# Mutating a minibinder against an OspC family effector

The target, a T3SS effector OspC family protein from Enterobacteriaceae (possibly a single domain of it): DKKIACHALIFSIAHAKDDIAFYILSKFNFSKEDIVEMDKMGKNMYYDMYDIEYLLSRKNASHKILEYFINQKLVDVNNKFKKVNRGETMLDNAVKYNNIEMIELLLKYGAASKKIE

The starting design, a 94-residue minibinder: MSYEELRRKMKELIKEFVESGSTDYSELAEKVMALKDEVVELSGGDHIAFLEMIKEGVDAEELSDEQKEIVLDFMDEVSGDFVDEILEMFLRKL

Here is the predicted structure of the unmutated complex.
Amino acid sequence: DKKIACHALIFSIAHAKDDIAFYILSKFNFSKEDIVEMDKMGKNMYYDMYDIEYLLSRKNASHKILEYFINQKLVDVNNKFKKVNRGETMLDNAVKYNNIEMIELLLKYGAASKKIE
Amino acid sequence: MSYEELRRKMKELIKEFVESGSTDYSELAEKVMALKDEVVELSGGDHIAFLEMIKEGVDAEELSDEQKEIVLDFMDEVSGDFVDEILEMFLRKL
């Protein structure tokens, strides 16, 4: 069902398993509310410590998966983390890890650094 | 070692690492991986149970932001060799 699919999706995002993540995404229509509700269920090893935005932008994260999430309106490029590194954004993560492709992607979609503003 | 003894040992290992303040999880990973086969065997072959036992040993409220990042890297290392098995198990439930 969709709950199990969302757990598998989050796990595949965390491990940058692009093929598996996109397979799951192709089979299910995830809304933003679906992603948010998985945070409340606590059955995945990541949910109580890491925002989805953090997992999408952390060390070795896939910019291809992140671009899909942005295009499907599943995440907002400027949302601030609420758990780990609270108040930071995906762009802050991309800069921290020197992920040039992700930096370029986030800027393309309108990301702004908190320090610049 | 019984399943509950393994659970307590896992919590002890993680707690000692967190309390040490170290950023080098290599020794923790070795000790945790030494428990894997027995946890998987006692759970009927369930690699997810191993990861859940690790998660149970992590107290998120006691971790700094830096420690949460280190713990995630640690979890990536200990899960890396069987990620595909775990995803296959999830996909079978779909």
């Amino acid at each position: 069902d969709k709950k199990i699919a969302c757990h598998a999706l989050i796990f595949s995002i965390a491990h940058a398993k692009d093929d598996i993540a996109f397979y799951i995404l192709s089979k299910f229509n995830f809304s933003k509310e679906d992603i948010v509700e998985m945070d409340k269920m606590g059955k995945n090893m990541y949910y109580d410590m890491y925002d989805i935005e953090y997992l999408l932008s952390r060390k070795n994260a896939s910019h291809k998966i992140l671009e899909y999430f942005i295009n499907q309106k599943l995440v907002d490029v400027n949302n601030k983390f609420k758990k780990v590194n609270r108040g930071e954004t995906m762009l802050d993560n991309a800069v921290k890890y020197n992920n040039i492709e992700m930096i370029e992607l986030l800027l393309k979609y309108g990301a702004a650094s908190k320090k610049i503003e | 070692m019984s399943y509950e003894e393994l659970r307590r040992k896992m919590k002890e290992l993680i707690k000692e690492f967190v309390e040490s303040g170290s950023t080098d999880y290599s020794e923790l990973a070795e000790k945790v991986m030494a428990l894997k086969d027995e946890v998987v065997e006692l759970s009927g072959g369930d690699h997810i149970a191993f990861l859940e036992m690790i998660k149970e040993g992590v107290d998120a409220e006691e971790l700094s932001d830096e420690q949460k990042e280190i713990v995630l890297d640690f979890m990536d290392e200990v899960s890396g060799d069987f990620v595909d098995e775990i995803l296959e198990m999830f996909l079978r439930k779909l």

## The site

At one end of the site, the target's Ile4, Ala8 and Phe11 form a nonpolar helical surface, bordered by His15 and Lys17. The binder's helix 5 lies along it. Helix 3 meets the target's Met45, Asp48 and Met49, while helix 4 crosses Tyr46, Tyr50 and Tyr54 and reaches the positively charged Arg58, Lys59 and Lys96.

Every structure here is computed, and every binding outcome is inferred from those structures without any measurement. Each step mutates the template, meaning the best design so far, and is compared with it.

## Step 1: Asp76Phe

Asp76Phe, in helix 4, is predicted to be helpful. The aspartate forms a salt bridge with the target's Arg58. Phenylalanine gives that up and settles among the target's Ala14, Tyr50, Leu55 and Arg58. These surroundings are largely nonpolar, so burying a ring probably pays more than pairing charges. The mutant becomes the template.

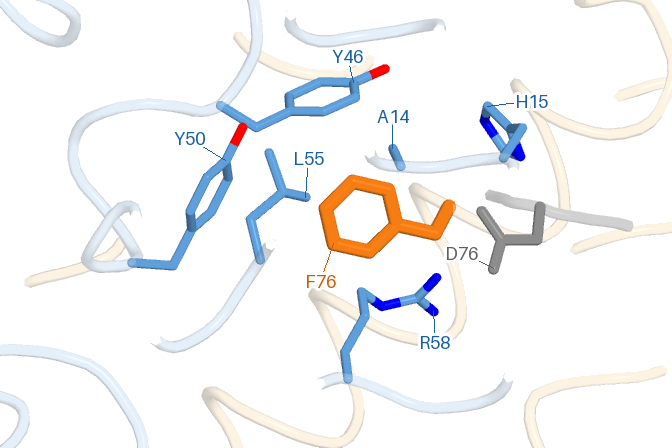
Asp76Phe among the target's Ala14, Tyr50, Leu55 and Arg58, with the old side chain gray, the new one orange and target residues blue. The close-ups each come from a single predicted structure, whose polar contacts are dashed; some don't hold up in repeat predictions, and the text doesn't count them.

## Step 2: Ile86Trp

With Ile86Trp in helix 5, predicted binding is reduced. Isoleucine rests on the target's Phe11, and tryptophan reaches Ala8 as well. However, the binder's neighboring Leu87 loses touch with the target's Phe11 and Lys17. The bulky ring may gain its contact at a neighbor's expense, and the template keeps Ile86.

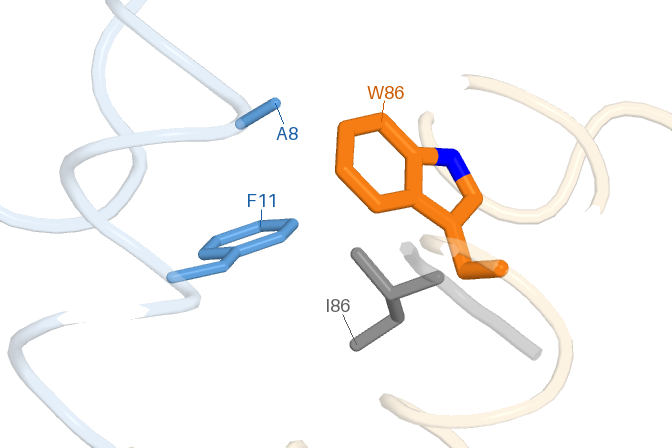
Ile86Trp beside the target's Ala8 and Phe11.

## Step 3: Val83Ile

Val83Ile, also in helix 5, improves predicted binding. In the current template, valine touches only the target's His15, whereas isoleucine also reaches Phe11 and Lys17. An extra methylene group seems to fill the space while preserving the branched, nonpolar character. Ile83 joins Phe76 in the template.

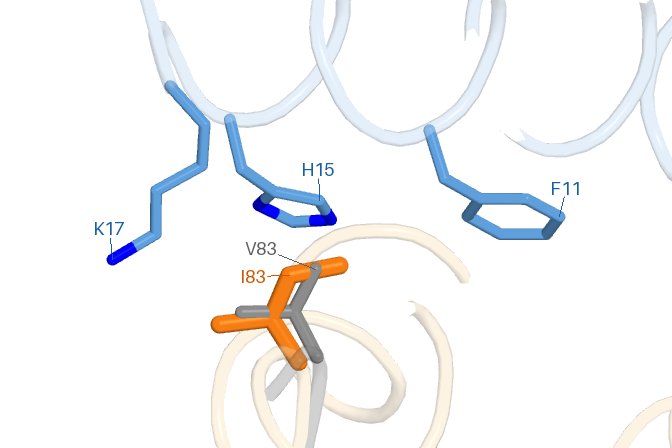
Val83Ile with the target's Phe11, His15 and Lys17.

## Step 4: Phe76Asp

The reversal Phe76Asp is predicted to be very harmful. Aspartate recovers the salt bridge with the target's Arg58 and hydrogen-bonds to Tyr46, but abandons the ring's contacts with Ala14, Tyr50 and Leu55. As in step 1, polar bonds appear to be a poor substitute for filling this pocket. Phe76 stays.

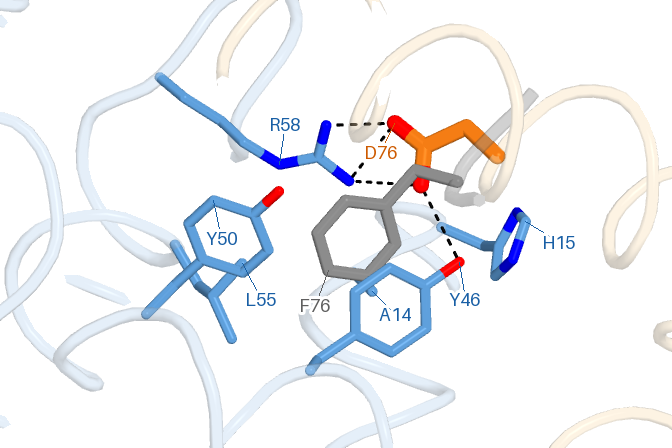
Phe76Asp amid the target's Ala14, Tyr46, Tyr50, Leu55 and Arg58.

## Step 5: Lys55Arg

Lys55Arg, in helix 3, leaves predicted binding essentially unchanged. Lysine lies against the target's Met45 and Tyr46 and pairs with Asp48. Arginine keeps that salt bridge and the Tyr46 contact, trades Met45 for Lys43, Asn44 and Met49, and hydrogen-bonds to the target's backbone at Lys43. The wider reach brings no evident benefit, so the template retains lysine.

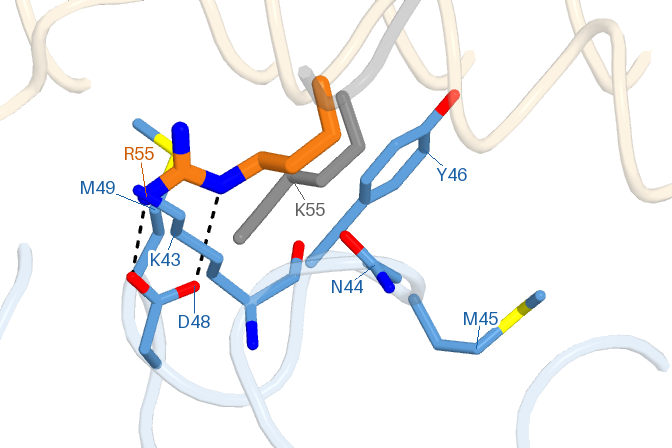
Lys55Arg near the target's Lys43, Asn44, Tyr46, Asp48 and Met49.

## Step 6: Leu87Tyr

Predicted binding is sharply reduced by Leu87Tyr in helix 5. Leucine nestles against the target's Ala8, Phe11 and Lys17. Tyrosine leaves them, instead touching Ile20 and hydrogen-bonding to Ser12. The salt bridge from the binder's Asp84 to the target's Lys17 also disappears. The longer, rigid side chain probably cannot fit where leucine does, and it is discarded.

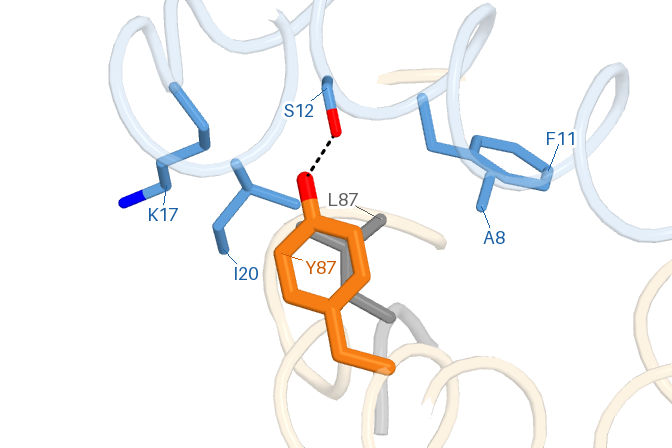
Leu87Tyr with the target's Ala8, Phe11, Ser12, Lys17 and Ile20.

## Step 7: Ile86Met and Lys93Arg

Together, Ile86Met and Lys93Arg in helix 5 are predicted to be harmful. Each keeps its partner on the target, Phe11 for position 86 and Ile4 for position 93. Yet the binder's Leu87 and Phe90 both lose contact with Phe11, suggesting that the helix sits less snugly. The loss cannot be assigned to either mutation alone, and neither is kept.

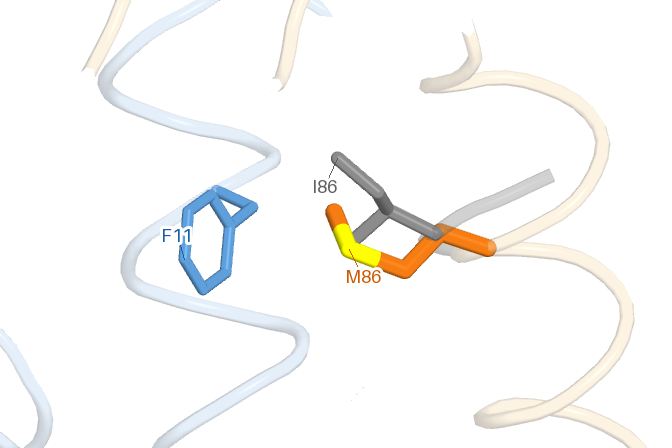
Ile86Met against the target's Phe11.

## Step 8: Lys55Glu

The charge reversal Lys55Glu is predicted to be harmless, though no better than the template. Glutamate loses lysine's salt bridge with the target's Asp48 and its contact with Met45. It still touches Tyr46 and now hydrogen-bonds to the backbone of Asn44. Since lysine, arginine and glutamate fare alike, the salt bridge looks dispensable. The template stays as it is.

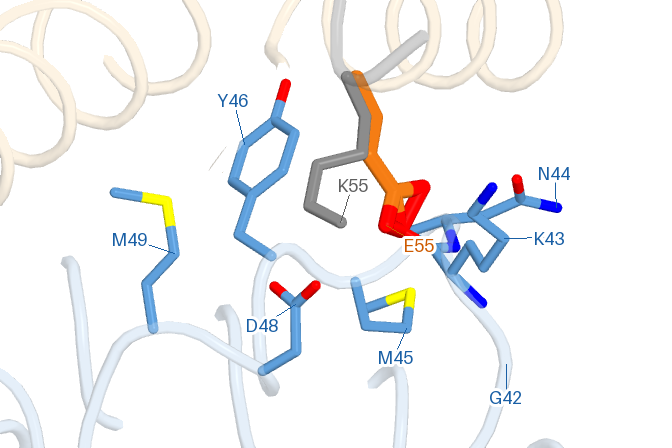
Lys55Glu near the target's Asn44, Met45, Tyr46 and Asp48.

## Step 9: Val71Arg

Val71Arg, in helix 4, reduces predicted binding. Valine only grazes the target's Met49, and arginine finds no lasting partner. Meanwhile the binder's Ala60 loses Met49, and its Asp59 comes near the target's similarly charged Asp48. A larger side chain may disturb the neighboring helix 3. Valine is retained.

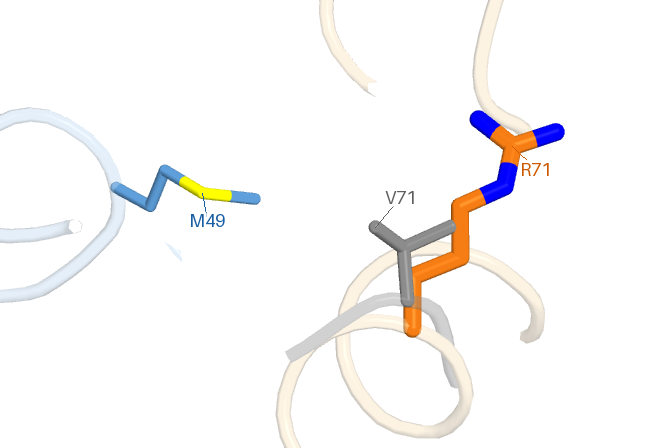
Val71Arg beside the target's Met49.

## Step 10: Glu69Phe

Glu69Phe, in helix 4, is predicted to be harmful. Glutamate hydrogen-bonds to the target's Tyr54, Asn85 and Tyr97 and forms a salt bridge with Lys96. Phenylalanine can make none of these bonds and merely brushes the surface. Unlike position 76, this spot apparently offers polar partners and no pocket for a ring. Glu69 remains.

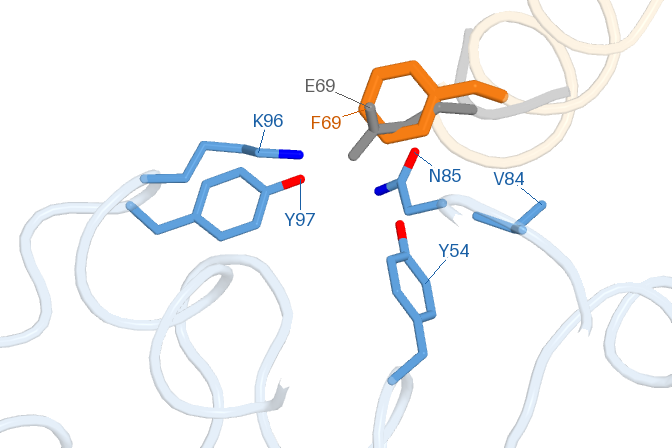
Glu69Phe among the target's Tyr54, Val84, Asn85, Lys96 and Tyr97.

## Step 11: Val71Phe

With Val71Phe, predicted binding is reduced. The ring makes firmer contact with the target's Met49 than valine does. Elsewhere on helix 4, though, Glu69 loses its hydrogen bond to the target's Tyr54, and Phe76 parts from the target's Tyr50. Both a charged and an aromatic replacement now fare worse, which points to size as the likely problem. The template keeps Val71.

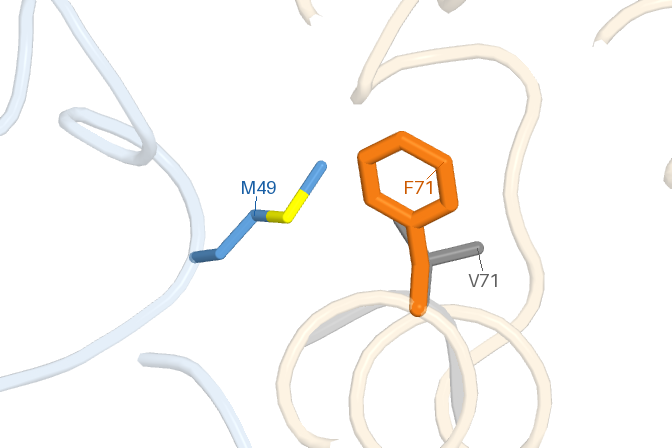
Val71Phe next to the target's Met49.

## Step 12: Leu42Glu and Asp73Glu

The pair Leu42Glu and Asp73Glu is predicted to be helpful. Position 42, in helix 2, makes no persistent contact with the target before or after. At position 73, in helix 4, the longer glutamate keeps aspartate's salt bridge with the target's Arg58 and adds a hydrogen bond to Tyr54. The binder's Glu69 also settles against the target's Tyr54 and Asn85.

These contacts make position 73 a plausible source of the gain, but neither mutation is tested alone. Both enter the template.

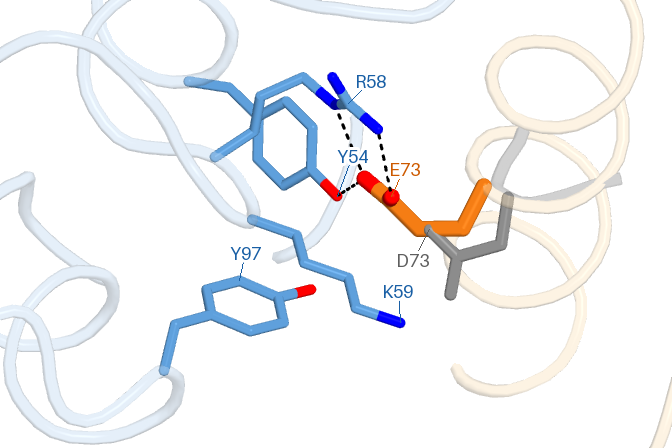
Asp73Glu with the target's Tyr54, Arg58, Lys59 and Tyr97.

## Step 13: Phe90Tyr

Phe90Tyr, in helix 5, lowers predicted binding. Both rings touch the target's Ile4, His7, Ala8 and Phe11, so the local contacts do not explain the difference. One possibility is that the hydroxyl group loses water without finding a hydrogen-bond partner. The mutation is set aside.

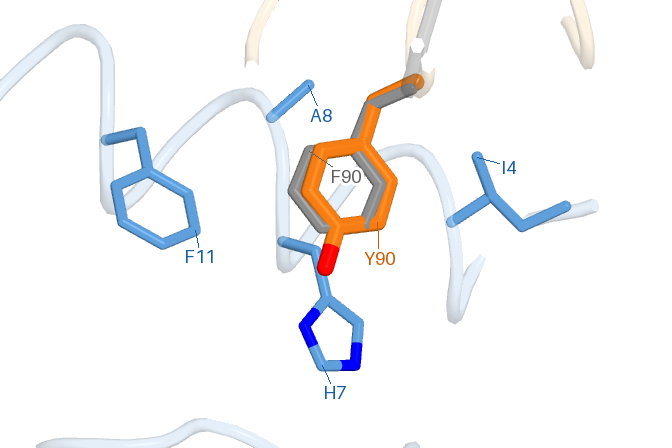
Phe90Tyr against the target's Ile4, His7, Ala8 and Phe11.

## Step 14: Phe76Arg

Phe76Arg is predicted to be strongly harmful. Arginine hydrogen-bonds to the backbone of the target's Ala14 and touches His15 and Tyr46, but loses the ring's contacts with Tyr50 and Leu55. It also brings a positive charge next to the target's Arg58. Repulsion may contribute, but aspartate also does badly here, so the shared cause is probably the loss of nonpolar filling. Phe76 is kept.

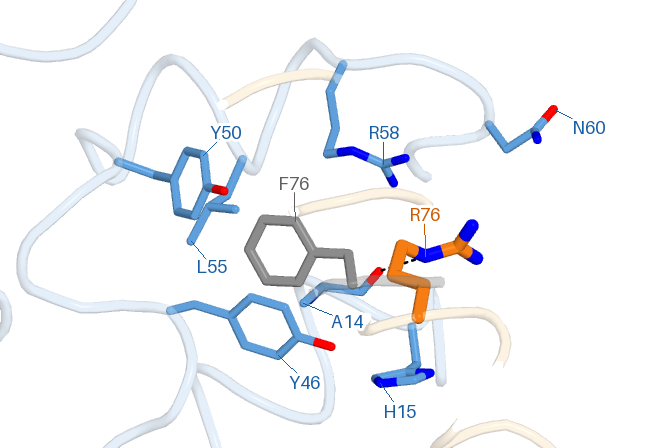
Phe76Arg amid the target's Ala14, His15, Tyr46, Tyr50, Leu55 and Arg58.

## Step 15: Ala60Glu

For Ala60Glu, in helix 3, predicted binding is reduced. In this template, alanine has no consistent contact with the target. Glutamate reaches the target's Met49 but places its negative charge near Asp48, and the binder's Lys55 loses Met49. Repulsion plausibly outweighs the added contact, and alanine stays.

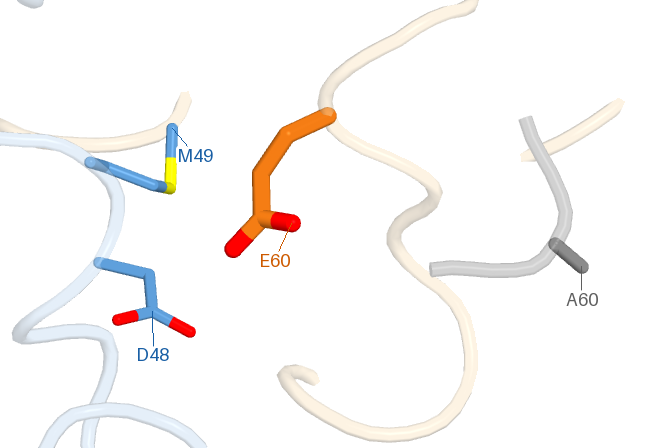
Ala60Glu near the target's Asp48 and Met49, with the old binder superimposed on the new pose.

## Step 16: Lys55Arg and Phe90Tyr

Combining Lys55Arg with Phe90Tyr is predicted to be harmful. This time arginine gives up the salt bridge with the target's Asp48, moving from Tyr46 and Met49 to Asn44, Met45 and Tyr47 and hydrogen-bonding to the Asn44 backbone. Tyrosine keeps phenylalanine's partners. Phe90Tyr alone is harmful in step 13, while Lys55Arg is neutral on an earlier template, so tyrosine is the likelier cause. Neither is adopted.

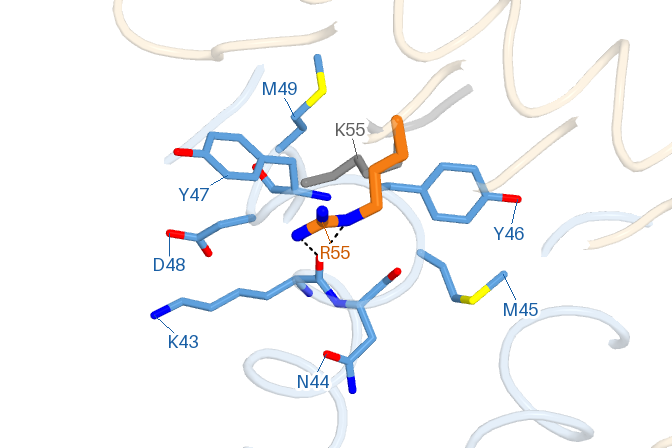
Lys55Arg near the target's Asn44, Met45, Tyr46, Tyr47 and Asp48.

## Step 17: Glu38Arg

Glu38Arg, in helix 2, makes no appreciable difference to predicted binding. Neither side chain has a stable contact with the target, so the reversed charge presumably has little to act on. The template keeps glutamate.

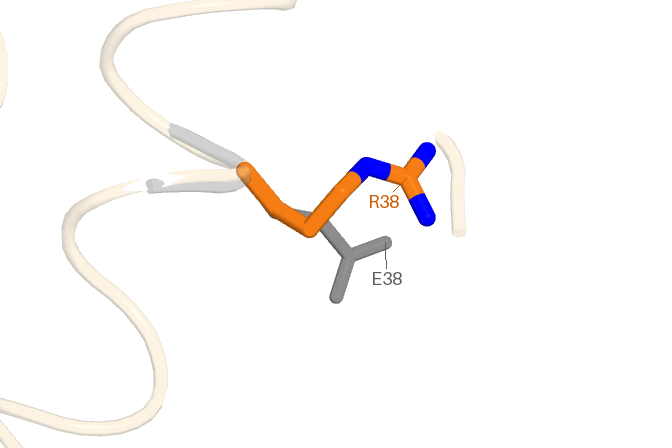
Glu38Arg, with no target residue close enough to be drawn.

## Step 18: Phe90Lys

Phe90Lys reduces predicted binding. Lysine still lies along the target's Ile4, His7 and Ala8 and adds a hydrogen bond to His7, but it loses Phe11. The backbone hydrogen bond from the binder's Gly80 to the target's His15 also goes. Taken with tyrosine, this suggests that the position prefers a wholly nonpolar side chain. Phe90 stays.

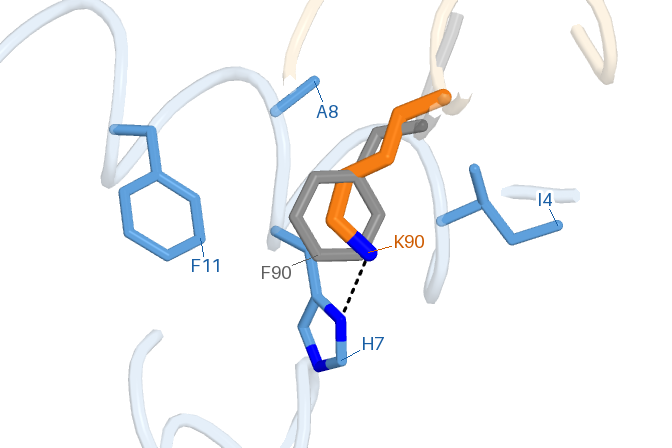
Phe90Lys with the target's Ile4, His7, Ala8 and Phe11.

## The final design

The best design is the template from step 12: MSYEELRRKMKELIKEFVESGSTDYSELAEKVMALKDEVVEESGGDHIAFLEMIKEGVDAEELSDEQKEIVLEFMFEVSGDFIDEILEMFLRKL

It carries Leu42Glu, Asp73Glu, Asp76Phe and Val83Ile. Its predicted binding is greatly improved over the start, and the interface is modelled with confidence.

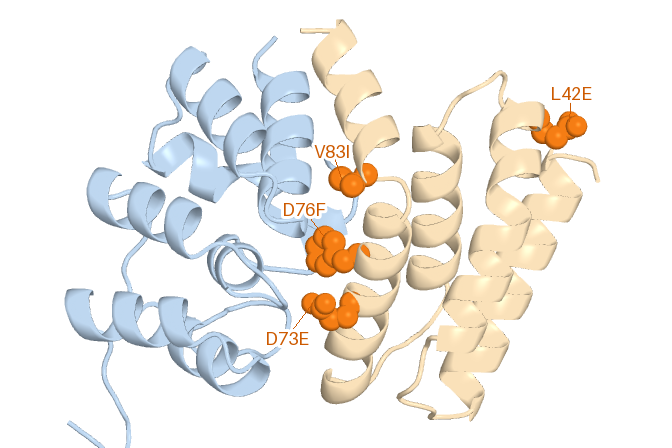
The final complex, with the target pale blue, the binder pale orange and the side chains that differ from the start as orange spheres.

## What this target wants from a binder

The predictions favor nonpolar side chains of well-matched size at the heart of the interface. The clearest case is phenylalanine at binder position 76, among the target's Ala14, Tyr50, Leu55 and Arg58, where a charge of either sign is very costly. Along the target's helix from Ile4 to His15, they favor Ile83, Ile86, Leu87 and Phe90 on the binder. The binder's Leu51, Leu72, Met75, Leu91 and Leu94 add nonpolar contact, though their importance is untested.

Beside this core, the models favor acidic side chains. The binder's Glu69 engages the target's Tyr54, Asn85, Lys96 and Tyr97, and a ring cannot replace it. Glu73 bridges the target's Tyr54 and Arg58, although its predicted benefit is seen only together with Leu42Glu. Binder positions 38 and 55 tolerate either charge.

The predictions argue against extra bulk at binder positions 71, 86 and 87, polar groups at 90, and a negative charge at 60 near the target's Asp48. A new contact is no guarantee of better predicted binding, especially when neighboring residues lose theirs.